# Designing a minibinder against a PX domain-containing protein

A tryptophan in a loop is the landmark of this site on the target, a PX domain-containing protein from Euteleostomi. The site also presents several phenylalanines and positively charged side chains. The binder is a helical protein of 73 residues. All structures and outcomes here are computed predictions, plausible but untested by experiment.

Target sequence: LQEFITVRVQDPRLQNEGSWSSYVDFKIFLHTNSKAFTAKTSCVRRRYSEFVWLKKKLQKNVGLVQVPELPPKSFFSSFNSEDFLEKRRKGLQSFLDRVLNMTVCLSDSQLHLFLQTQLPIGHIQDCVQGLTPYTVTDAILTYASSNRGWAQEEGGGLQDPGSVPPPYESVGR

Starting binder sequence: MTEQERQEERSLKKVVRFYRREAKAGTSMSEIFRQIEEMLKSGELKIDLEGEGGDQLTVVLIPLSAEYQAAQQ

The predicted pose of the binder on its target:
Amino acid sequence: LQEFITVRVQDPRLQNEGSWSSYVDFKIFLHTNSKAFTAKTSCVRRRYSEFVWLKKKLQKNVGLVQVPELPPKSFFSSFNSEDFLEKRRKGLQSFLDRVLNMTVCLSDSQLHLFLQTQLPIGHIQDCVQGLTPYTVTDAILTYASSNRGWAQEEGGGLQDPGSVPPPYESVGR
Amino acid sequence: MTEQERQEERSLKKVVRFYRREAKAGTSMSEIFRQIEEMLKSGELKIDLEGEGGDQLTVVLIPLSAEYQAAQQ
């Protein structure tokens, strides 16, 4: 059968409502039979600033090849909030579709951790630099095991401030 | 909180106050946004649009714009 990578950016949500640390994030659903990916299915939530981080990291690794554009960082040209979020969602979807069609990007471990774990970007950086007790593959497999049924898709509950990935039980550490 | 986070919080509060004052005065939404953009360019508002501050600015502006549009109906 033909190899495929399907990515969908959907479901913008307001997180940390009522706080000056509030943000909107987007659900990224990935489904693939490609052997380039550690997990066949993943669902994570990422905010716009994390996409900005990813683009910068990918651009560093690909050199002279141009990484696809992100949607605009502001909405000052749009006066409809629903339209702005939908335009942003579409732009983020297009960005990932194009990145996933670039072989040089598919070899970047930072892309895989971004798409297949809920690690904060600082932890992604530590992991790829070998500064964590777990490997890239370990992180992805552990996250996939914890979210096998997608029943724990709720990220960012109000009980722990800051960036908190979904519950993750690792007896090894 | 870092000094940058404190500056962004102050700037976000300024945006909310400015928006509501101008909306009450009848300033068009496009003119309100233009003035906010000018304050970002001049440094009067210190918000990193590519970072967490930009995410937070999105959160504050979306409901204010919806509120303004609903009042136009």
């Amino acid at each position: 059968l033909q190899e495929f990578i399907t990515v969908r950016v959907q479901d913008p949500r307001l997180q940390n409502e009522g706080s000056w640390s509030s943000y909107v994030d987007f659900k990224i659903f990935l489904h693939t039979n490609s052997k380039a990916f550690t997990a066949k299915t993943s669902c994570v939530r990422r905010r716009y600033s994390e996409f900005v981080w990813l683009k910068k990291k990918l651009q560093k690794n690909v050199g002279l090849v141009q990484v696809p554009e992100l949607p605009p960082k502001s909405f000052f040209s749009s006066f409809n909030s629903e339209d702005f979020l939908e335009k942003r969602r579409k732009g983020l979807q297009s960005f990932l579709d194009r990145v996933l069609n670039m072989t040089v990007c598919l070899s970047d471990s930072q892309l895989h951790l971004f798409l297949q774990t809920q690690l904060p970007i600082g932890h992604i950086q530590d992991c790829v630099q070998g500064l964590t007790p777990y490997t890239v593959t370990d992180a992805i497999l552990t996250y996939a095991s914890s979210n096998r049924g997608w029943a724990q898709e709720e990220g960012g509950g109000l009980q722990d401030p800051g960036s908190v990935p979904p519950p993750y039980e690792s007896v090894g550490r | 909180m870092t000094e940058q986070e404190r500056q962004e919080e102050r700037s976000l509060k300024k945006v909310v106050r400015f928006y509501r004052r101008e909306a009450k005065a009848g300033t068009s939404m496009s003119e309100i946004f233009r003035q906010i953009e000018e304050m970002l360019k001049s440094g009067e508002l210190k918000i990193d649009l590519e970072g967490e501050g930009g995410d937070q600015l999105t959160v504050v502006l979306i409901p204010l714009s919806a509120e303004y549009q609903a009042a136009q109906q």

1. Binder Glu9, in helix 1, rests against target Trp20. Binder Asp55, in helix 3, forms a salt bridge with target Arg47 and hydrogen bonds with target Ser49. What does E9L+D55E do? Result: Computed binding goes down sharply, and no reliable pose emerges. A longer acid may disturb the polar network, but either substitution could be responsible.

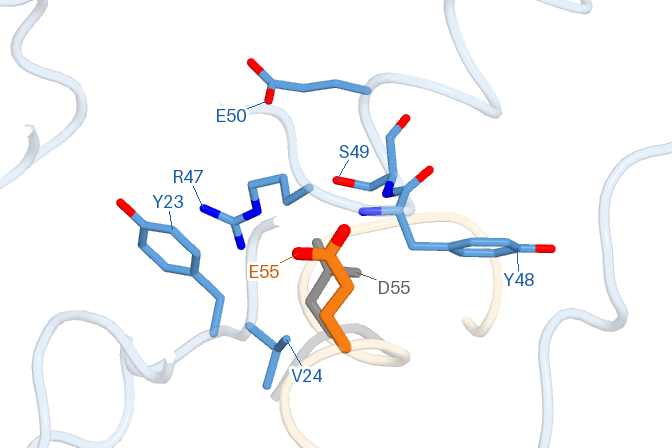
D55E overlaid on the earlier pose near target Arg47 and Ser49, with the old side chain gray, the new one orange and target residues blue. Dashes in these pictures mark polar contacts in a single prediction; the text goes by what most predictions agree on, which may be fewer bonds.

2. What if D55L alone replaces the binder's link to target Arg47 and Ser49 with a nonpolar side chain? Result: The design ranks far worse and cannot be placed with confidence. Leucine is close to aspartate in size, so the likely cause is the loss of charge and hydrogen bond acceptors.

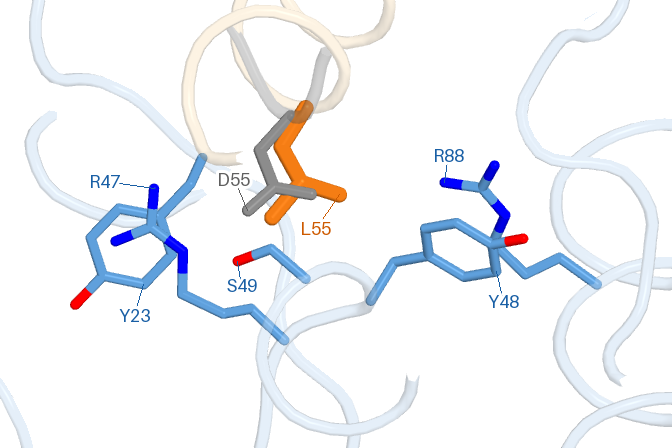
D55L overlaid on the earlier pose, beside target Arg47, Tyr48 and Ser49.

3. Binder Glu52, early in helix 3, only grazes target Arg47 and Ser49. How does E52I fare? Result: The predicted effect is strongly negative, leaving the pose uncertain. Such faint contacts do not explain the loss, though a branched, nonpolar residue may suit the start of this helix poorly.

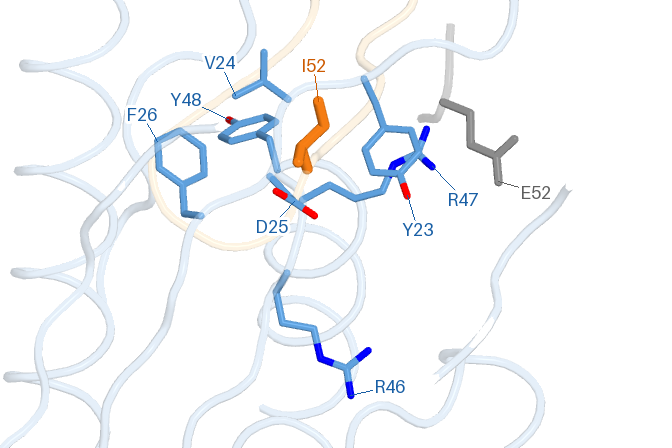
E52I overlaid on the earlier pose, with target Tyr23, Arg46 and Arg47.

4. Binder Gln35, in helix 2, has no lasting contact with the target, while Ile62, in helix 3, lies against target Ser81 and Leu85. What follows from Q35R+I62M? Result: Computed binding goes up, and both substitutions are kept. Met62 touches the same partners, Arg35 still has none, and binder Glu9 loses contact with target Trp20. Flexible methionine may fit this surface better, although its contribution is not isolated.

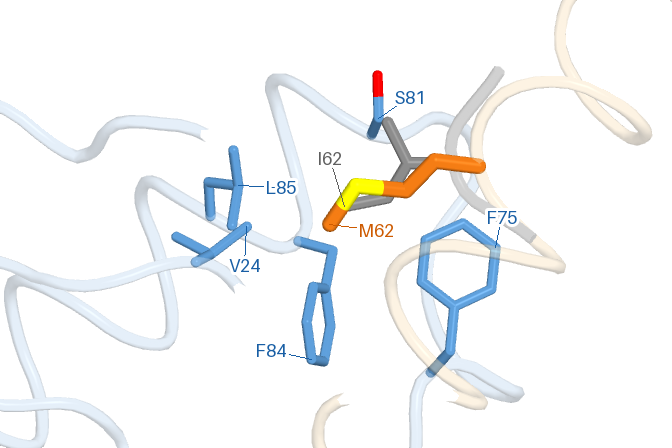
I62M among target Phe75, Ser81, Phe84 and Leu85.

5. Glu50, in a binder loop, touches target Val52 and forms salt bridges with target Lys56 and Lys73. Binder Leu57, in helix 3, brushes target Phe76. How does E50R+L57A compare with the best design so far? Result: It ranks far worse, with no dependable pose. The lysines probably repel arginine, and shortening Leu57 may add to the cost.

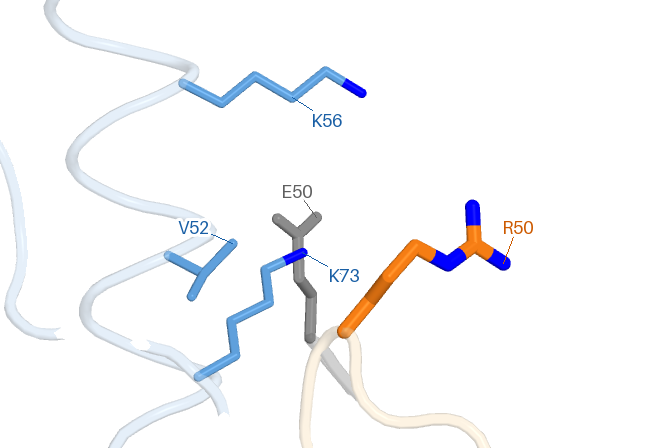
E50R with target Val52, Lys56 and Lys73.

6. Binder Leu12, in helix 1, meets target Trp20, and binder Glu37, in helix 2, meets target Phe76. What is the effect of L12Y+E37G? Result: Computed binding goes down steeply, and the binder's placement becomes unclear. Tyrosine may crowd the tryptophan, or glycine may remove packing surface and loosen helix 2.

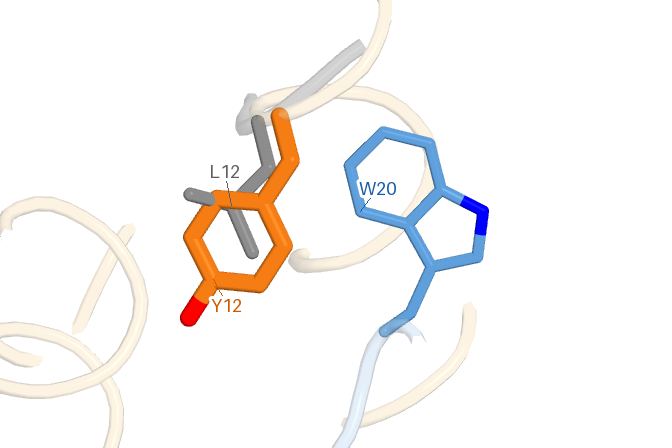
L12Y next to target Trp20.

7. Binder Met62 sits against target Ser81 and Leu85. What happens when M62Y puts a ring there? Result: The predicted effect is large and negative, and no convincing complex forms. A broad, rigid ring probably fits poorly in a space that accepts methionine or isoleucine.

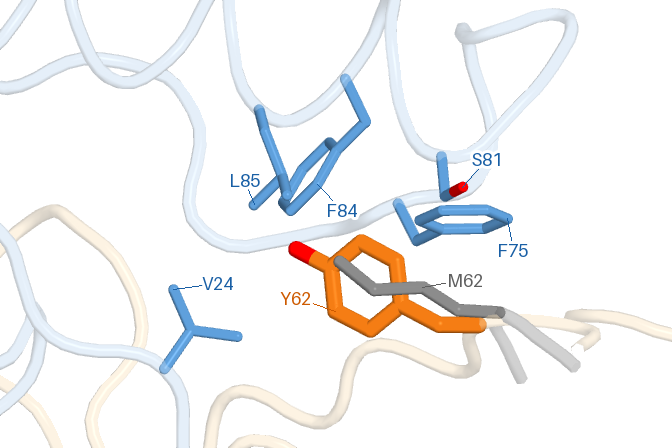
M62Y overlaid on the earlier pose, near target Ser81, Phe84 and Leu85.

8. E52V+M62L changes the binder's light contact with target Arg47 and Ser49, along with its packing against target Ser81 and Leu85. Where does this design rank? Result: Far worse, and its pose is unresolved. Valine branches close to the backbone, as the isoleucine of design 3 does, which suggests a shared problem. Leucine's shape at position 62 could also matter.

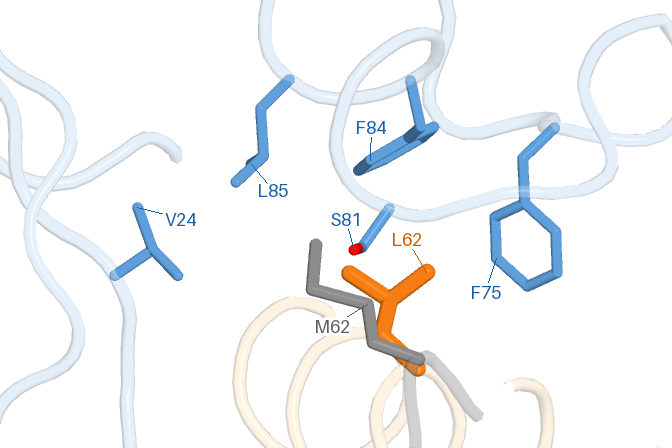
M62L with target Phe75, Ser81 and Leu85.

9. Leu49, in a binder loop, leans on target Lys73. How does the larger side chain of L49F affect things? Result: Computed binding goes down a long way, with no trustworthy pose to inspect. The ring may not fit within the loop's packing, but the original contact offers little explanation.

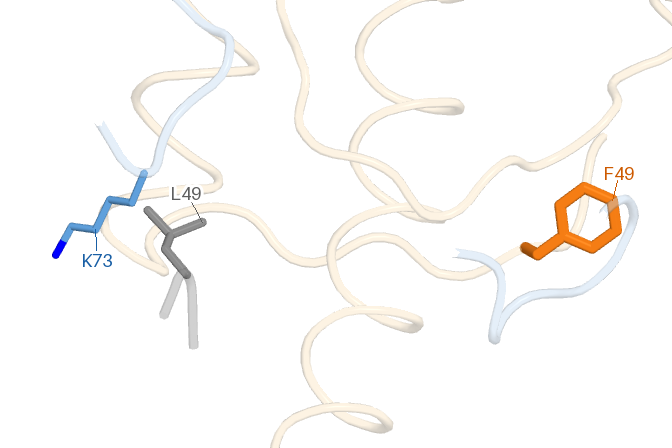
L49F overlaid on the earlier pose beside target Lys73.

10. Binder Thr58, in helix 3, touches target Phe84. What comes of adding a negative charge with T58D? Result: The design ranks far better and becomes the best design so far. Asp58 keeps the Phe84 contact and gains a salt bridge with target Arg88, the likely source of the improvement. Elsewhere, binder Glu9, Glu52 and Ser65 settle against target Trp20, Arg47 and Phe75, respectively. Binder Leu49 leaves target Lys73, and binder Gln56 loses its hydrogen bond to the Trp20 backbone.

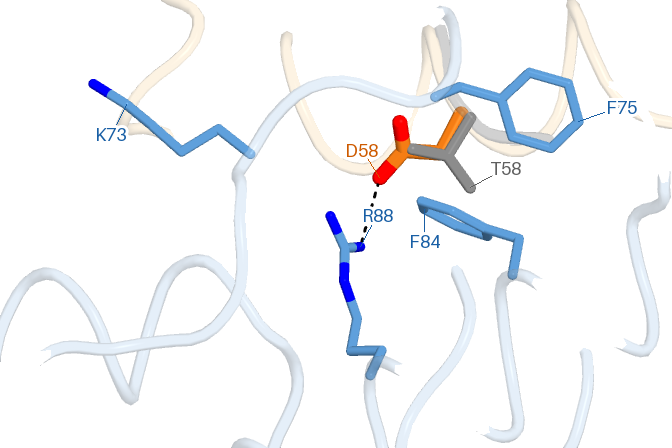
T58D with target Phe75, Phe84 and Arg88.

11. Binder Glu9 touches target Trp20, while binder Glu50 touches target Val52 and pairs with Lys56 and Lys73. What does neutralizing both acids with E9Q+E50M do? Result: The predicted effect is strongly negative. Gln9 still meets Trp20, and Met50 still meets Val52 and Lys73, but the salt bridges vanish and other contacts shift. Lost charge pairing at position 50 is the likeliest reason, consistent with design 5, though neither design changes that position alone.

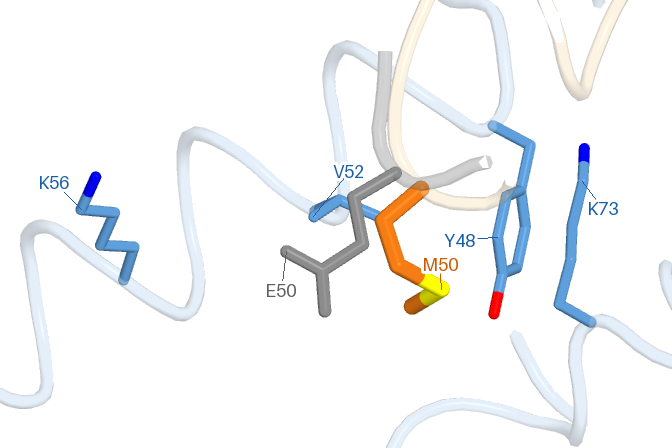
E50M near target Val52, Lys56 and Lys73.

12. In helix 3, binder Glu52 now rests on target Arg47, and binder Gln56 on target Ser21. How does E52P+Q56S perform? Result: Computed binding goes up sharply, and both substitutions carry forward. Pro52 only skims target Arg47 and Ser49, while Ser56 makes a hydrogen bond to the backbone of target Ser22. Proline often suits a helix's first turn, and a small serine may allow a closer approach. Either or both could explain the gain.

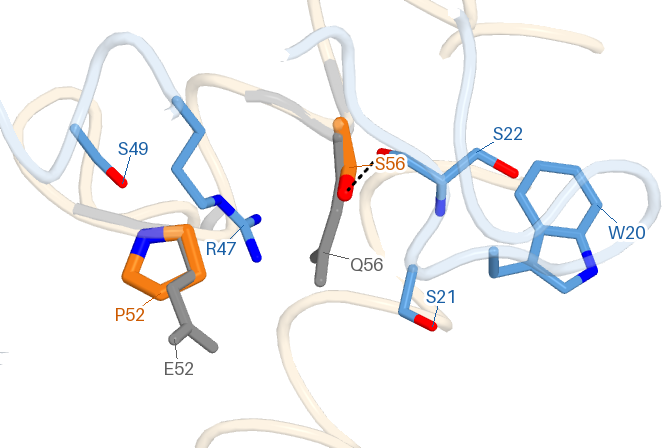
E52P+Q56S with target Trp20, Ser21, Ser22, Arg47 and Ser49.

13. Binder Lys13, in helix 1, lies along target Trp20, and binder Pro52 sits at the fringe of target Arg47 and Ser49. What does K13F+P52D bring? Result: The design ranks far worse and lacks a credible pose. Losing proline may unsettle the start of helix 3, or phenylalanine may crowd Trp20.

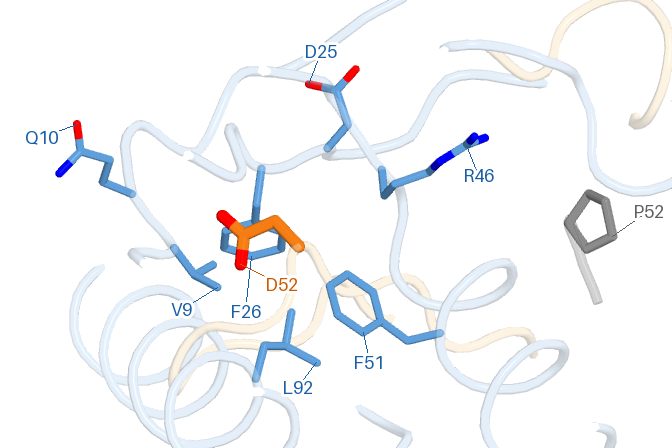
P52D overlaid on the earlier pose, with target Asp25, Phe26 and Arg46.

14. Binder Asp55 still pairs with target Arg47 and hydrogen bonds to Ser49. What does D55E do on its own? Result: Computed binding goes down greatly. Yet Glu55 keeps those interactions, reaches target Tyr23 and Tyr48, and adds a hydrogen bond to the Tyr48 backbone. The contacts do not account for the drop; perhaps the longer chain fits only with strain.

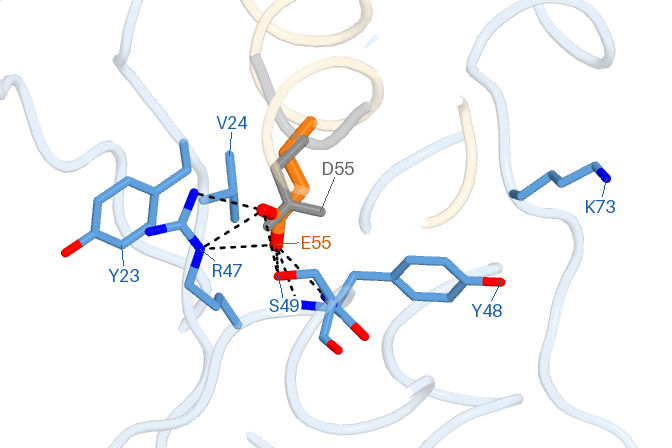
D55E among target Tyr23, Arg47, Tyr48 and Ser49.

15. Binder Ser30, in helix 2, scarcely reaches target Phe79, while binder Met62 now nestles among target Phe75, Ser81, Phe84 and Leu85. How does S30M+M62I rank? Result: Far worse than the best design so far. Met30 finds no stable partner, Ile62 misses Phe75, and binder Asp58 loses a hydrogen bond to the Phe75 backbone. Together with design 4, this suggests that methionine's reach matters at position 62, although both comparisons involve another substitution.

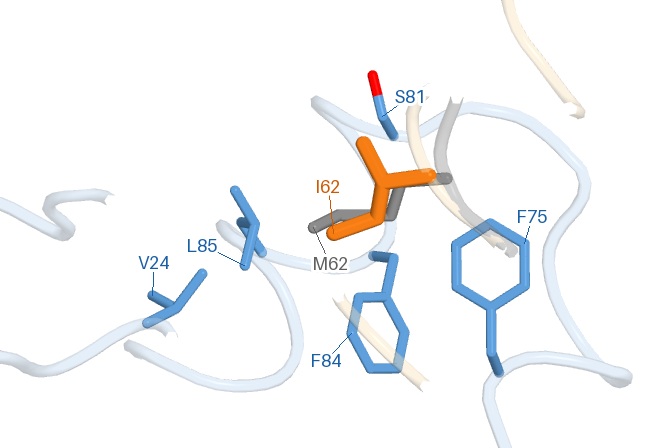
M62I with target Phe75, Ser81, Phe84 and Leu85.

16. Binder Leu12 contacts target Trp20, and binder Phe33, in helix 2, contacts target Phe75, Phe76 and Phe79. What is the effect of L12I+F33D? Result: The predicted effect is negative. Ile12 stays against Trp20, but Asp33 reaches only Phe76. A short, charged side chain is probably a poor partner for this aromatic cluster, though L12I may contribute.

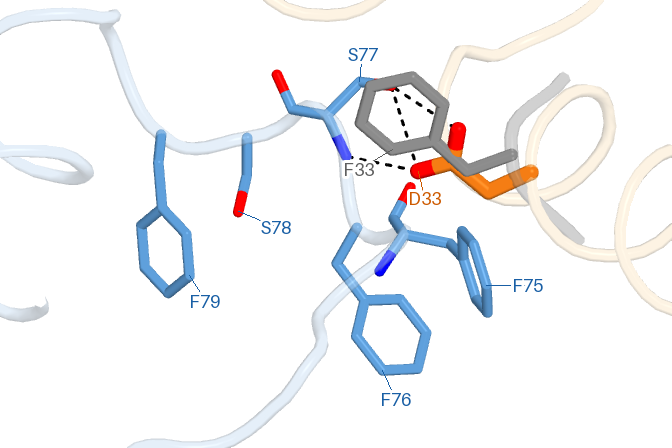
F33D beside target Phe75, Phe76 and Phe79.

17. Binder Glu9 lies against target Trp20. What happens when E9W sets one tryptophan beside another? Result: Computed binding goes down. Trp9 keeps the contact, but binder Asp58 and Gln69 lose hydrogen bonds to the backbones of target Phe75 and Phe79, respectively, and binder Ser65 parts from Phe75. The bulky ring may shift the binder enough to disturb helix 3's contacts.

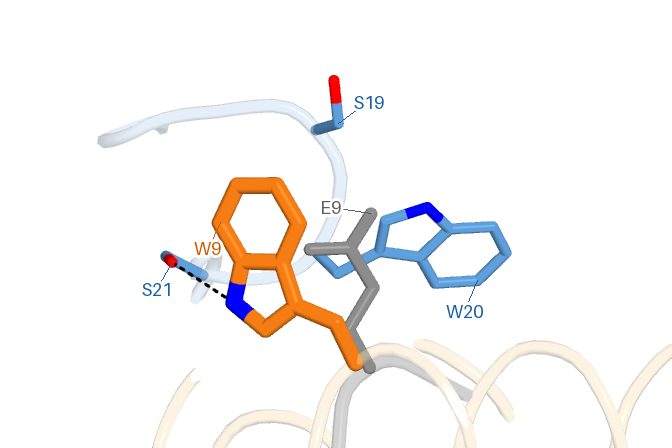
E9W near target Ser19, Trp20 and Ser21.

The best design overall is design 12, which carries Q35R+E52P+Q56S+T58D+I62M. It ranks far better than the starting binder, and its interface is predicted with confidence.

Final binder sequence: MTEQERQEERSLKKVVRFYRREAKAGTSMSEIFRRIEEMLKSGELKIDLEGPGGDSLDVVLMPLSAEYQAAQQ

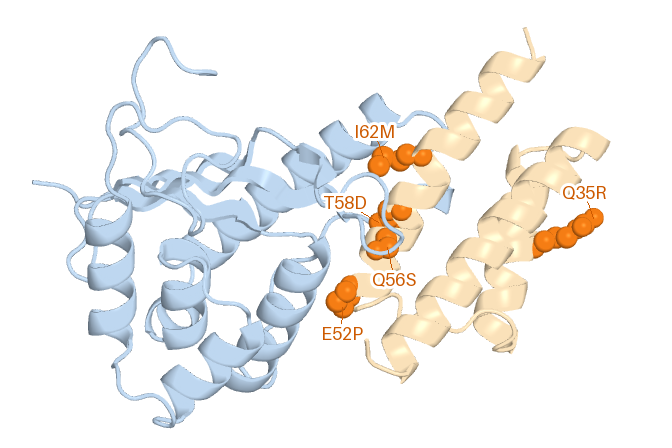
The final complex, with the target pale blue, the binder pale orange and the side chains that differ from the start shown as orange spheres.

The predictions favor a binder whose acids meet the target's positive charges: Glu50 for target Lys56, Asp55 for target Arg47 and neighboring Ser49, and Asp58 for target Arg88. Designs with a single substitution support the two aspartates most directly. Along helix 3, the predictions also favor Pro52 together with a small Ser56 that bonds to the target's Ser22 backbone.

Nonpolar packing completes the modelled interface. An aromatic Phe33 suits the target's Phe75, Phe76 and Phe79 cluster, and a flexible Met62 suits the space by target Phe84 and Leu85. Binder Glu9, Leu12, Lys13, Val16 and Val60 surround target Trp20. The predictions argue against removing the acids, lengthening Asp55, placing isoleucine at position 52, or adding aromatic bulk at binder positions 9, 49 and 62.